# Side-chain replacements in an antibody Fv against a DUF3887 protein

The target was a DUF3887 domain-containing protein from Cyanophyceae: MKSTPSNQPEQSVQKTFTNLINALEQNNYTNFISQGNPAFKEGLTKQIFTHVSEQLAPRLKKGYSSVFLTKLNQQGYQVYLWKLSFKDGSDDIVARLSLKDAKVAGFWLN

The starting Fv, numbered sequentially along each chain: VH: QVQLVQSGAEVKKPGASVKVSCKAFGYKITTSFIHWVRQAPGQGLEWVGWINPYDGDTNYAQKFQGRVTMTRDTSISTAYMELSRLRSDDTAVYYCARELYLRGYLDIWGQGTMVTVSS VL: DIQMTQSPSSVSASVGDRVTIACRASESIFKVLNWYQQRPGKAPQLLIYAASNLHSGVPSRFSGSGSGTDFTLTINSLQPEDFATYYCQQAYGFRWTFGGGTKLEIK

This is the structural model for those sequences.
Amino acid sequence: MKSTPSNQPEQSVQKTFTNLINALEQNNYTNFISQGNPAFKEGLTKQIFTHVSEQLAPRLKKGYSSVFLTKLNQQGYQVYLWKLSFKDGSDDIVARLSLKDAKVAGFWLN
Amino acid sequence: QVQLVQSGAEVKKPGASVKVSCKAFGYKITTSFIHWVRQAPGQGLEWVGWINPYDGDTNYAQKFQGRVTMTRDTSISTAYMELSRLRSDDTAVYYCARELYLRGYLDIWGQGTMVTVSS
Amino acid sequence: DIQMTQSPSSVSASVGDRVTIACRASESIFKVLNWYQQRPGKAPQLLIYAASNLHSGVPSRFSGSGSGTDFTLTINSLQPEDFATYYCQQAYGFRWTFGGGTKLEIK
Repeated sequence: MKSTPSNQPEQSVQKTFTNLINALEQNNYTNFISQGNPAFKEGLTKQIFTHVSEQLAPRLKKGYSSVFLTKLNQQGYQVYLWKLSFKDGSDDIVARLSLKDAKVAGFWLN
Repeated sequence: QVQLVQSGAEVKKPGASVKVSCKAFGYKITTSFIHWVRQAPGQGLEWVGWINPYDGDTNYAQKFQGRVTMTRDTSISTAYMELSRLRSDDTAVYYCARELYLRGYLDIWGQGTMVTVSS
Repeated sequence: DIQMTQSPSSVSASVGDRVTIACRASESIFKVLNWYQQRPGKAPQLLIYAASNLHSGVPSRFSGSGSGTDFTLTINSLQPEDFATYYCQQAYGFRWTFGGGTKLEIK
């Protein structure tokens, strides 16, 4: 059988995702919002970020893997999904990254 | 206390428009999306759309494209939903609800606004 | 748009019973599914997010499970305040959809 094409996001998108996860792991608000558009930067307060980061960082630090799931196009946004799996045996989560004009417009952890 | 407070009940004739308001208390409205969800009498919840109050960007359910307009006035911490060319099956309670960034769910809901379209 | 189908549409049960409510998506939504409770005459309230996470203040008798297309809400040892309508809702894309609801009635 011939090899199947890779179902991976563009390298710049994968780098953006990795940078966002690293910033959550390190509780680094400034780096987290740095790639965002103005709405993302204003909408995501340090208080909201810190609360989420404090809950998630210990799980990330114990080890995790990410698997790209799919890309969606929705009203001029490109939306990318990854599955995060954790070595501590806790439930998988889905990370959802939306981009518009090459800037982070939203990021959700479900 | 975080709260969303909506405008009062409306009675409209077919063909008219209605504009429902949703005022945010206890938090900065620009730190959330505002979603609108309706419920016809005895029926389930139906998602209408969202607005991002920071920049005014919107996303509407396909069924409402061309009839709904969502706006905001951040100076008074208020989001609006306007539905035009009303018909009797638009009779419903209309809710606004908050989605904080990173969350992906609706954690605070307004009390609902009954819109009655009498034929 | 992604269709969400709930079953059953209604169920009668007694205080102390265990109830299971199903929700099915027309395509994979992974775990991006929320559950809401709506008591009569009240606005809906968030119960569970991301398929299995209890919202703050929700009693541990509630649980959620599933991924992909098939999801379940379970209520162990029903209490009088649990008689309400339950809705699943996908947040997979920017356009959200709710299930048709399951009304839980006292027997």

All structures and binding outcomes described here were predicted by computer, and none was measured.

## Heavy-chain T30L

The replacement T30L, in CDR-H1, was predicted to weaken binding greatly. Heavy-chain T30 had only grazed target G43, yet the leucine mutant could not be placed reliably on the target. So slight a contact did not explain the loss. The starting design remained the running best.

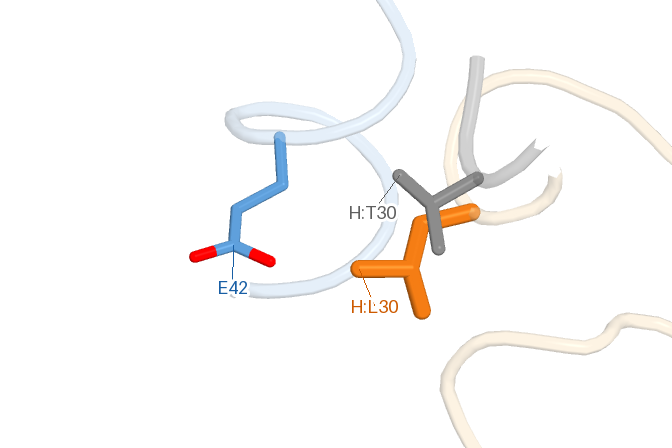
Heavy-chain T30L near target E42, with the old side chain in gray, the new one in orange and the target in blue. Only one of the repeated predictions is pictured each time, with dashes for its possible hydrogen bonds; a bond that most other predictions lack is treated as absent in the text.

## Heavy-chain Y101D

In CDR-H3, Y101D came out far behind in the prediction. Heavy-chain Y101 had rested against target G43 and L44, and the mutant had no dependable binding pose. Glycine leaves a helix surface open to a flat ring, and a short, charged aspartate was probably a poor cover for that surface.

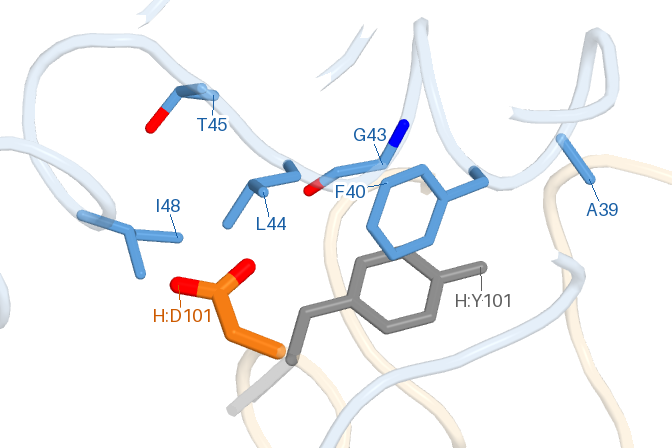
Heavy-chain Y101D overlaid on the earlier design's pose, with target A39, F40, G43 and L44.

## Light-chain Y92D

Y92D, in CDR-L3, was expected to hurt badly. Light-chain Y92 had packed against target L72 and L81, whereas the mutant's position on the target was uncertain. A carboxylate beside two leucines would give up water without gaining a polar partner, a likely reason for the result.

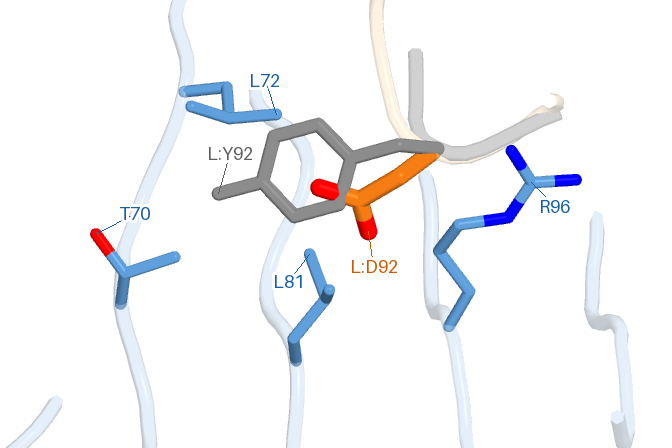
Light-chain Y92D overlaid on the earlier design's pose, with target T70, L72, L81 and R96.

## Heavy-chain N59E

The CDR-H2 mutant N59E fell far behind the running best in the prediction. Heavy-chain N59 had lain against target Q75 and hydrogen-bonded to it, but no reliable complex emerged with glutamate. The new side chain was longer, charged and unable to donate a hydrogen bond, and any of these differences might have upset the pairing.

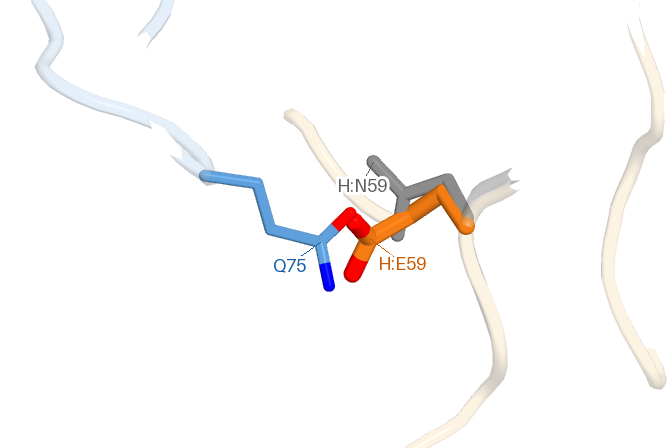
Heavy-chain N59E overlaid on the earlier design's pose, beside target Q75.

## Heavy-chain Y101W

Enlarging the CDR-H3 ring with Y101W was predicted to weaken binding severely. Tyrosine's packing on target G43 and L44 gave way to a pose too uncertain to interpret. Aromatic character alone was apparently insufficient. Together with the aspartate result, this suggested a site sensitive to size and shape.

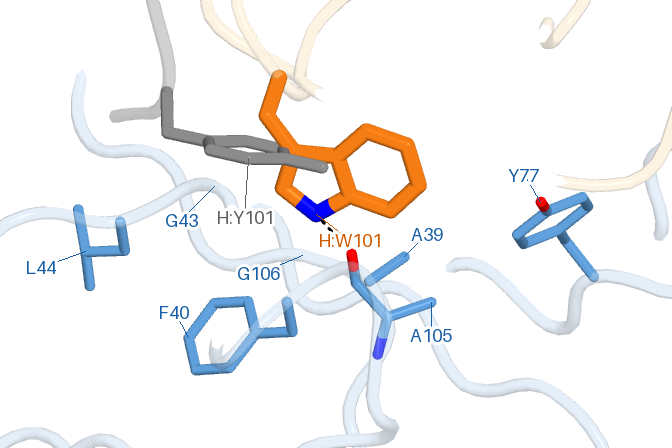
Heavy-chain Y101W among target A39, F40, G43, L44 and Y77.

## Heavy-chain N59Q

N59Q, which kept the CDR-H2 amide and added one methylene, was expected to hurt greatly. The mutant could not be positioned with confidence, leaving the fate of the hydrogen bond to target Q75 unknown. Since glutamine and glutamate both fared poorly, their extra length was a likelier cause than charge alone.

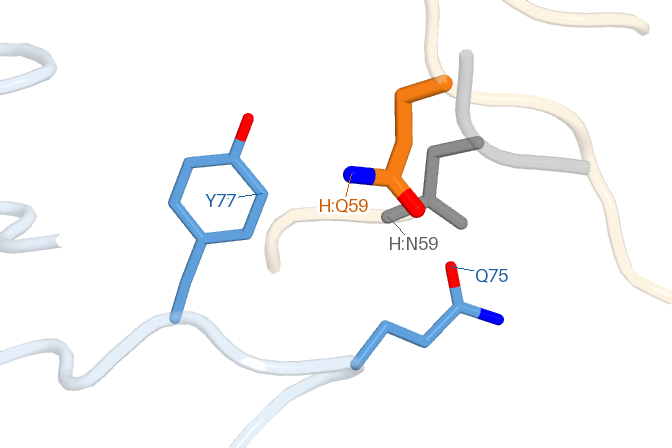
Heavy-chain N59Q with target Q75 and Y77.

## Light-chain Y92L

The CDR-L3 replacement Y92L came out ahead in the prediction. Light-chain L92 packed against target L72 and L81, just as tyrosine had, so no new partner accounted for the gain. A compact aliphatic group may have suited these leucines better than either a phenol or a carboxylate. This mutant became the running best, and Y92L was carried forward.

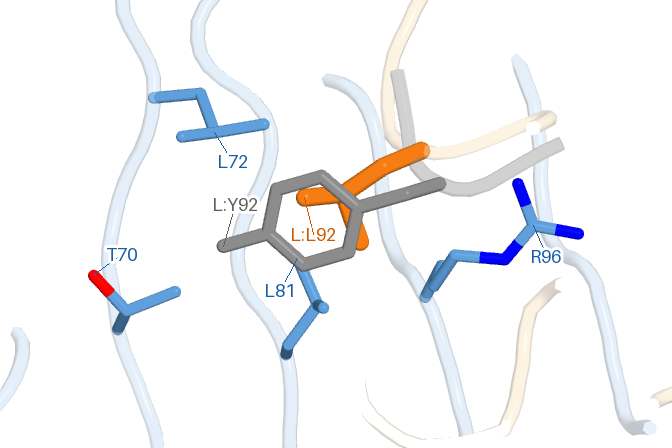
Light-chain Y92L with target T70, L72, L81 and R96.

## Heavy-chain D55P

Added to that design, D55P in CDR-H2 was predicted to weaken binding sharply. Proline packed against target A39, which aspartate had only brushed. Elsewhere, however, heavy-chain D57 lost its salt bridge to target K100, and heavy-chain T31 lost its packing against target G43. Proline's restricted backbone may have reshaped the loop at a cost exceeding the local gain.

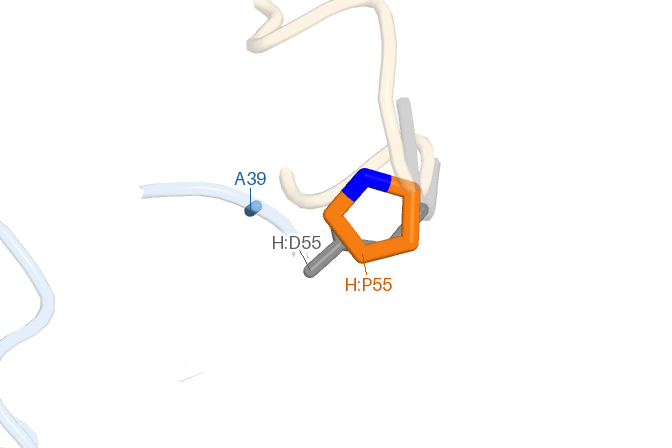
Heavy-chain D55P beside target A39.

## Light-chain F30M

With F30M in CDR-L1, the design came out far behind in the prediction. Light-chain F30 had covered target L69, T70 and L81, and methionine kept both leucines while exchanging T70 for V94. Heavy-chain F33 gained packing against target W108, but heavy-chain L102 lost contact with target F32. A rigid ring perhaps seated the Fv better than a flexible chain of similar hydrophobicity.

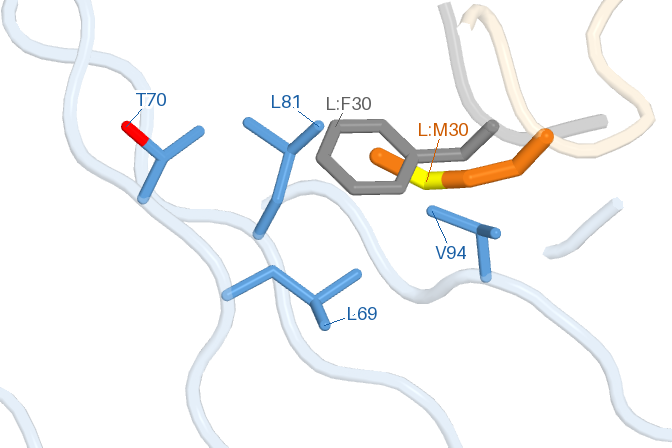
Light-chain F30M with target L69, T70, L81 and V94.

## Light-chain V32Q

The CDR-L1 replacement V32Q was expected to hurt severely. Light-chain V32 had sat against target V94 and R96, and the mutant yielded no trustworthy arrangement of the complex. A longer, polar side chain probably fitted poorly in a space that had held a small nonpolar one.

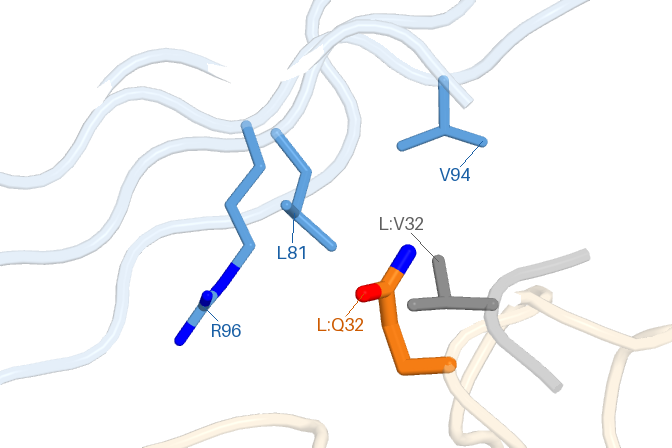
Light-chain V32Q with target L81, V94 and R96.

## Heavy-chain T31Y

The prediction put T31Y, in CDR-H1, far behind the running best. Heavy-chain T31 had touched both target G43, at the end of a helix, and T45 in the adjoining loop. Tyrosine retained only T45, possibly because its ring was too large to settle against both.

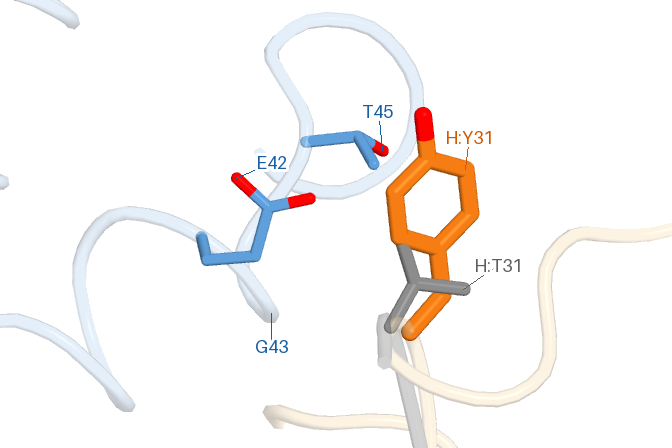
Heavy-chain T31Y with target E42, G43 and T45.

## Heavy-chain R103G

Removing a CDR-H3 side chain through R103G was predicted to weaken binding. The backbone hydrogen bond from heavy-chain position 103 to target N110 persisted, so the contacts left the decline unexplained. Glycine may have loosened the loop that presented heavy-chain Y101 and L102.

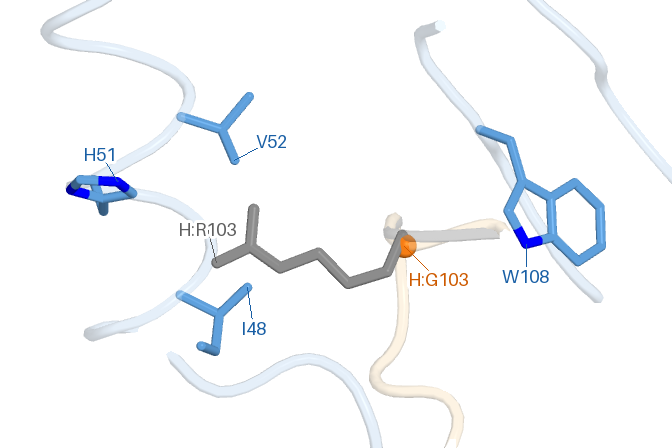
Heavy-chain R103G with target I48, H51, V52 and W108.

## Light-chain R95P

R95P, in CDR-L3, was expected to hurt a great deal. Light-chain R95 had made only glancing contact with target Q74 and Q75, yet the proline mutant found no convincing pose. The cause may have lain in the backbone, since neighbouring light-chain F94 had formed a backbone hydrogen bond to target Q74, which proline could have distorted.

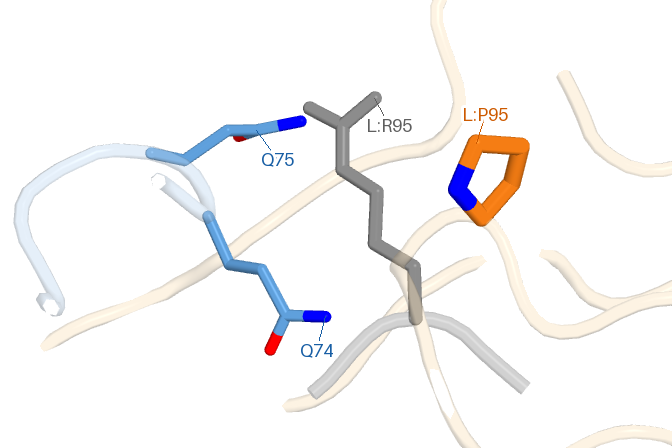
Light-chain R95P beside target Q74 and Q75.

## Heavy-chain T31S

The CDR-H1 mutant T31S came out behind in the prediction. Serine, lacking threonine's methyl group, held on to target G43 but lost T45. Tyrosine had done the reverse, at greater cost, which suggested that threonine's small, branched shape was suited to spanning both residues. The running best still carried light-chain Y92L alone.

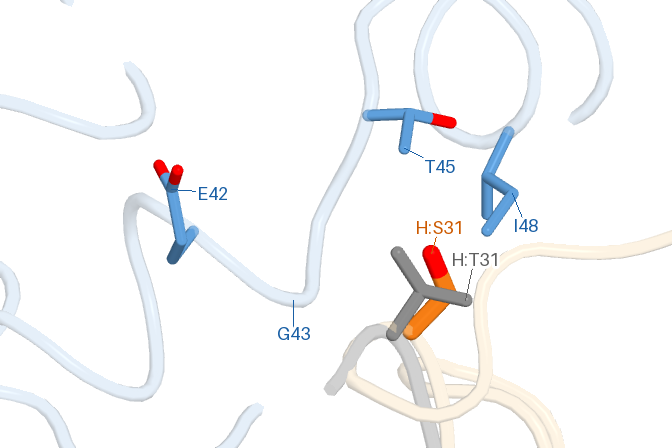
Heavy-chain T31S with target E42, G43, T45 and I48.

## Light-chain G93T

G93T, in CDR-L3, was predicted to strengthen binding. Glycine had only skimmed target L72, Q74 and R96, whereas threonine packed against Q74, as light-chain F94 now did too. In exchange, light-chain V32, L92 and F94 lost their packing against target V94, L81 and S98, respectively. A closer fit around Q74, or a stiffer loop, may have outweighed those losses. G93T joined Y92L in the running best.

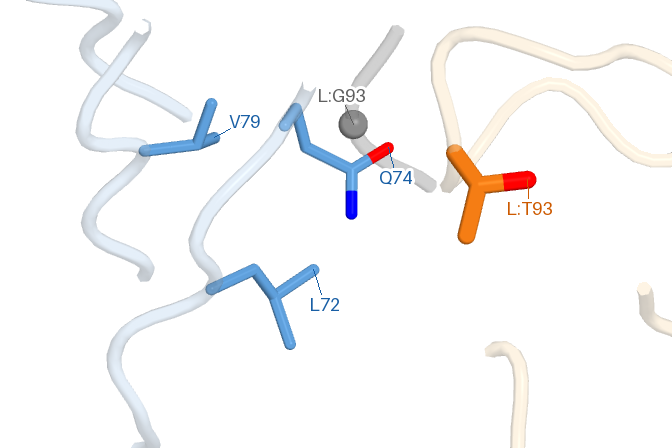
Light-chain G93T with target L72, Q74 and V79.

## Heavy-chain Y101N

The CDR-H3 replacement Y101N came out far behind in the prediction. In the running best, heavy-chain Y101 had packed against target F40, G43 and L44 and hydrogen-bonded to the backbone of A39. Asparagine made only faint contacts, and heavy-chain T31 lost target G43, although light-chain V32 and L92 regained target V94 and L81. Like aspartate and tryptophan, asparagine apparently could not reproduce the fit of a single ring tipped with a hydroxyl, and it was not kept.

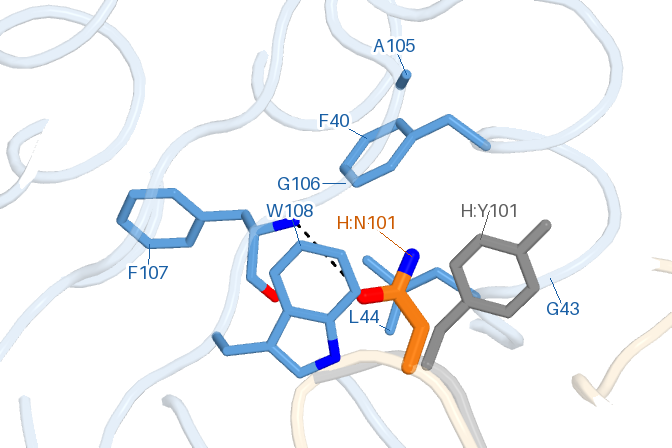
Heavy-chain Y101N among target F40, G43, L44, F107 and W108.

## Light-chain Y92L/G93T

The best design overall carried light-chain Y92L/G93T with an unchanged heavy chain. It came out far ahead of the start in the prediction, and its interface was modelled with confidence.

Its sequence: VH: QVQLVQSGAEVKKPGASVKVSCKAFGYKITTSFIHWVRQAPGQGLEWVGWINPYDGDTNYAQKFQGRVTMTRDTSISTAYMELSRLRSDDTAVYYCARELYLRGYLDIWGQGTMVTVSS VL: DIQMTQSPSSVSASVGDRVTIACRASESIFKVLNWYQQRPGKAPQLLIYAASNLHSGVPSRFSGSGSGTDFTLTINSLQPEDFATYYCQQALTFRWTFGGGTKLEIK

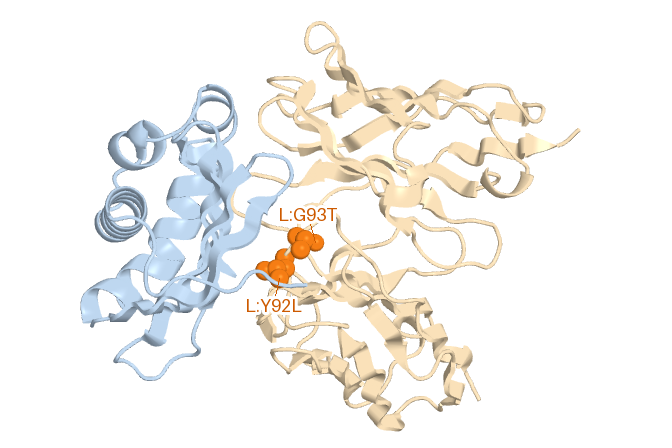
The whole final complex, with the target in pale blue, the binder in pale orange and the side chains of light-chain Y92L/G93T as orange spheres.

## What the predictions favored

On the target's helices, the predictions favored tyrosine at heavy-chain 101 and a small, branched threonine at heavy-chain 31. Heavy-chain L102 supplied hydrophobic packing against target F32, L44, V52 and F107, and heavy-chain Y54 covered target P38, A39 and E42, though neither was varied.

Among the polar contacts, the short amide of heavy-chain N59 was preferred opposite target Q75. In the final model, heavy-chain K28 and T30 engaged target E42, heavy-chain D57 paired with target Y77 and K100, and heavy-chain E99 hydrogen-bonded to target W108.

Along the target's strands, the favored light-chain residues were an aromatic F30, a small nonpolar V32, an aliphatic L92 and a threonine at 93. The untested light-chain F94 lay against target Q74, Y77 and V79.

The predictions argued against charge at light-chain 92, longer side chains at heavy-chain 59, leucine at heavy-chain 30 and glycine at heavy-chain 103. They also strongly disfavored proline at heavy-chain 55 and light-chain 95, even though the original residues scarcely reached the target.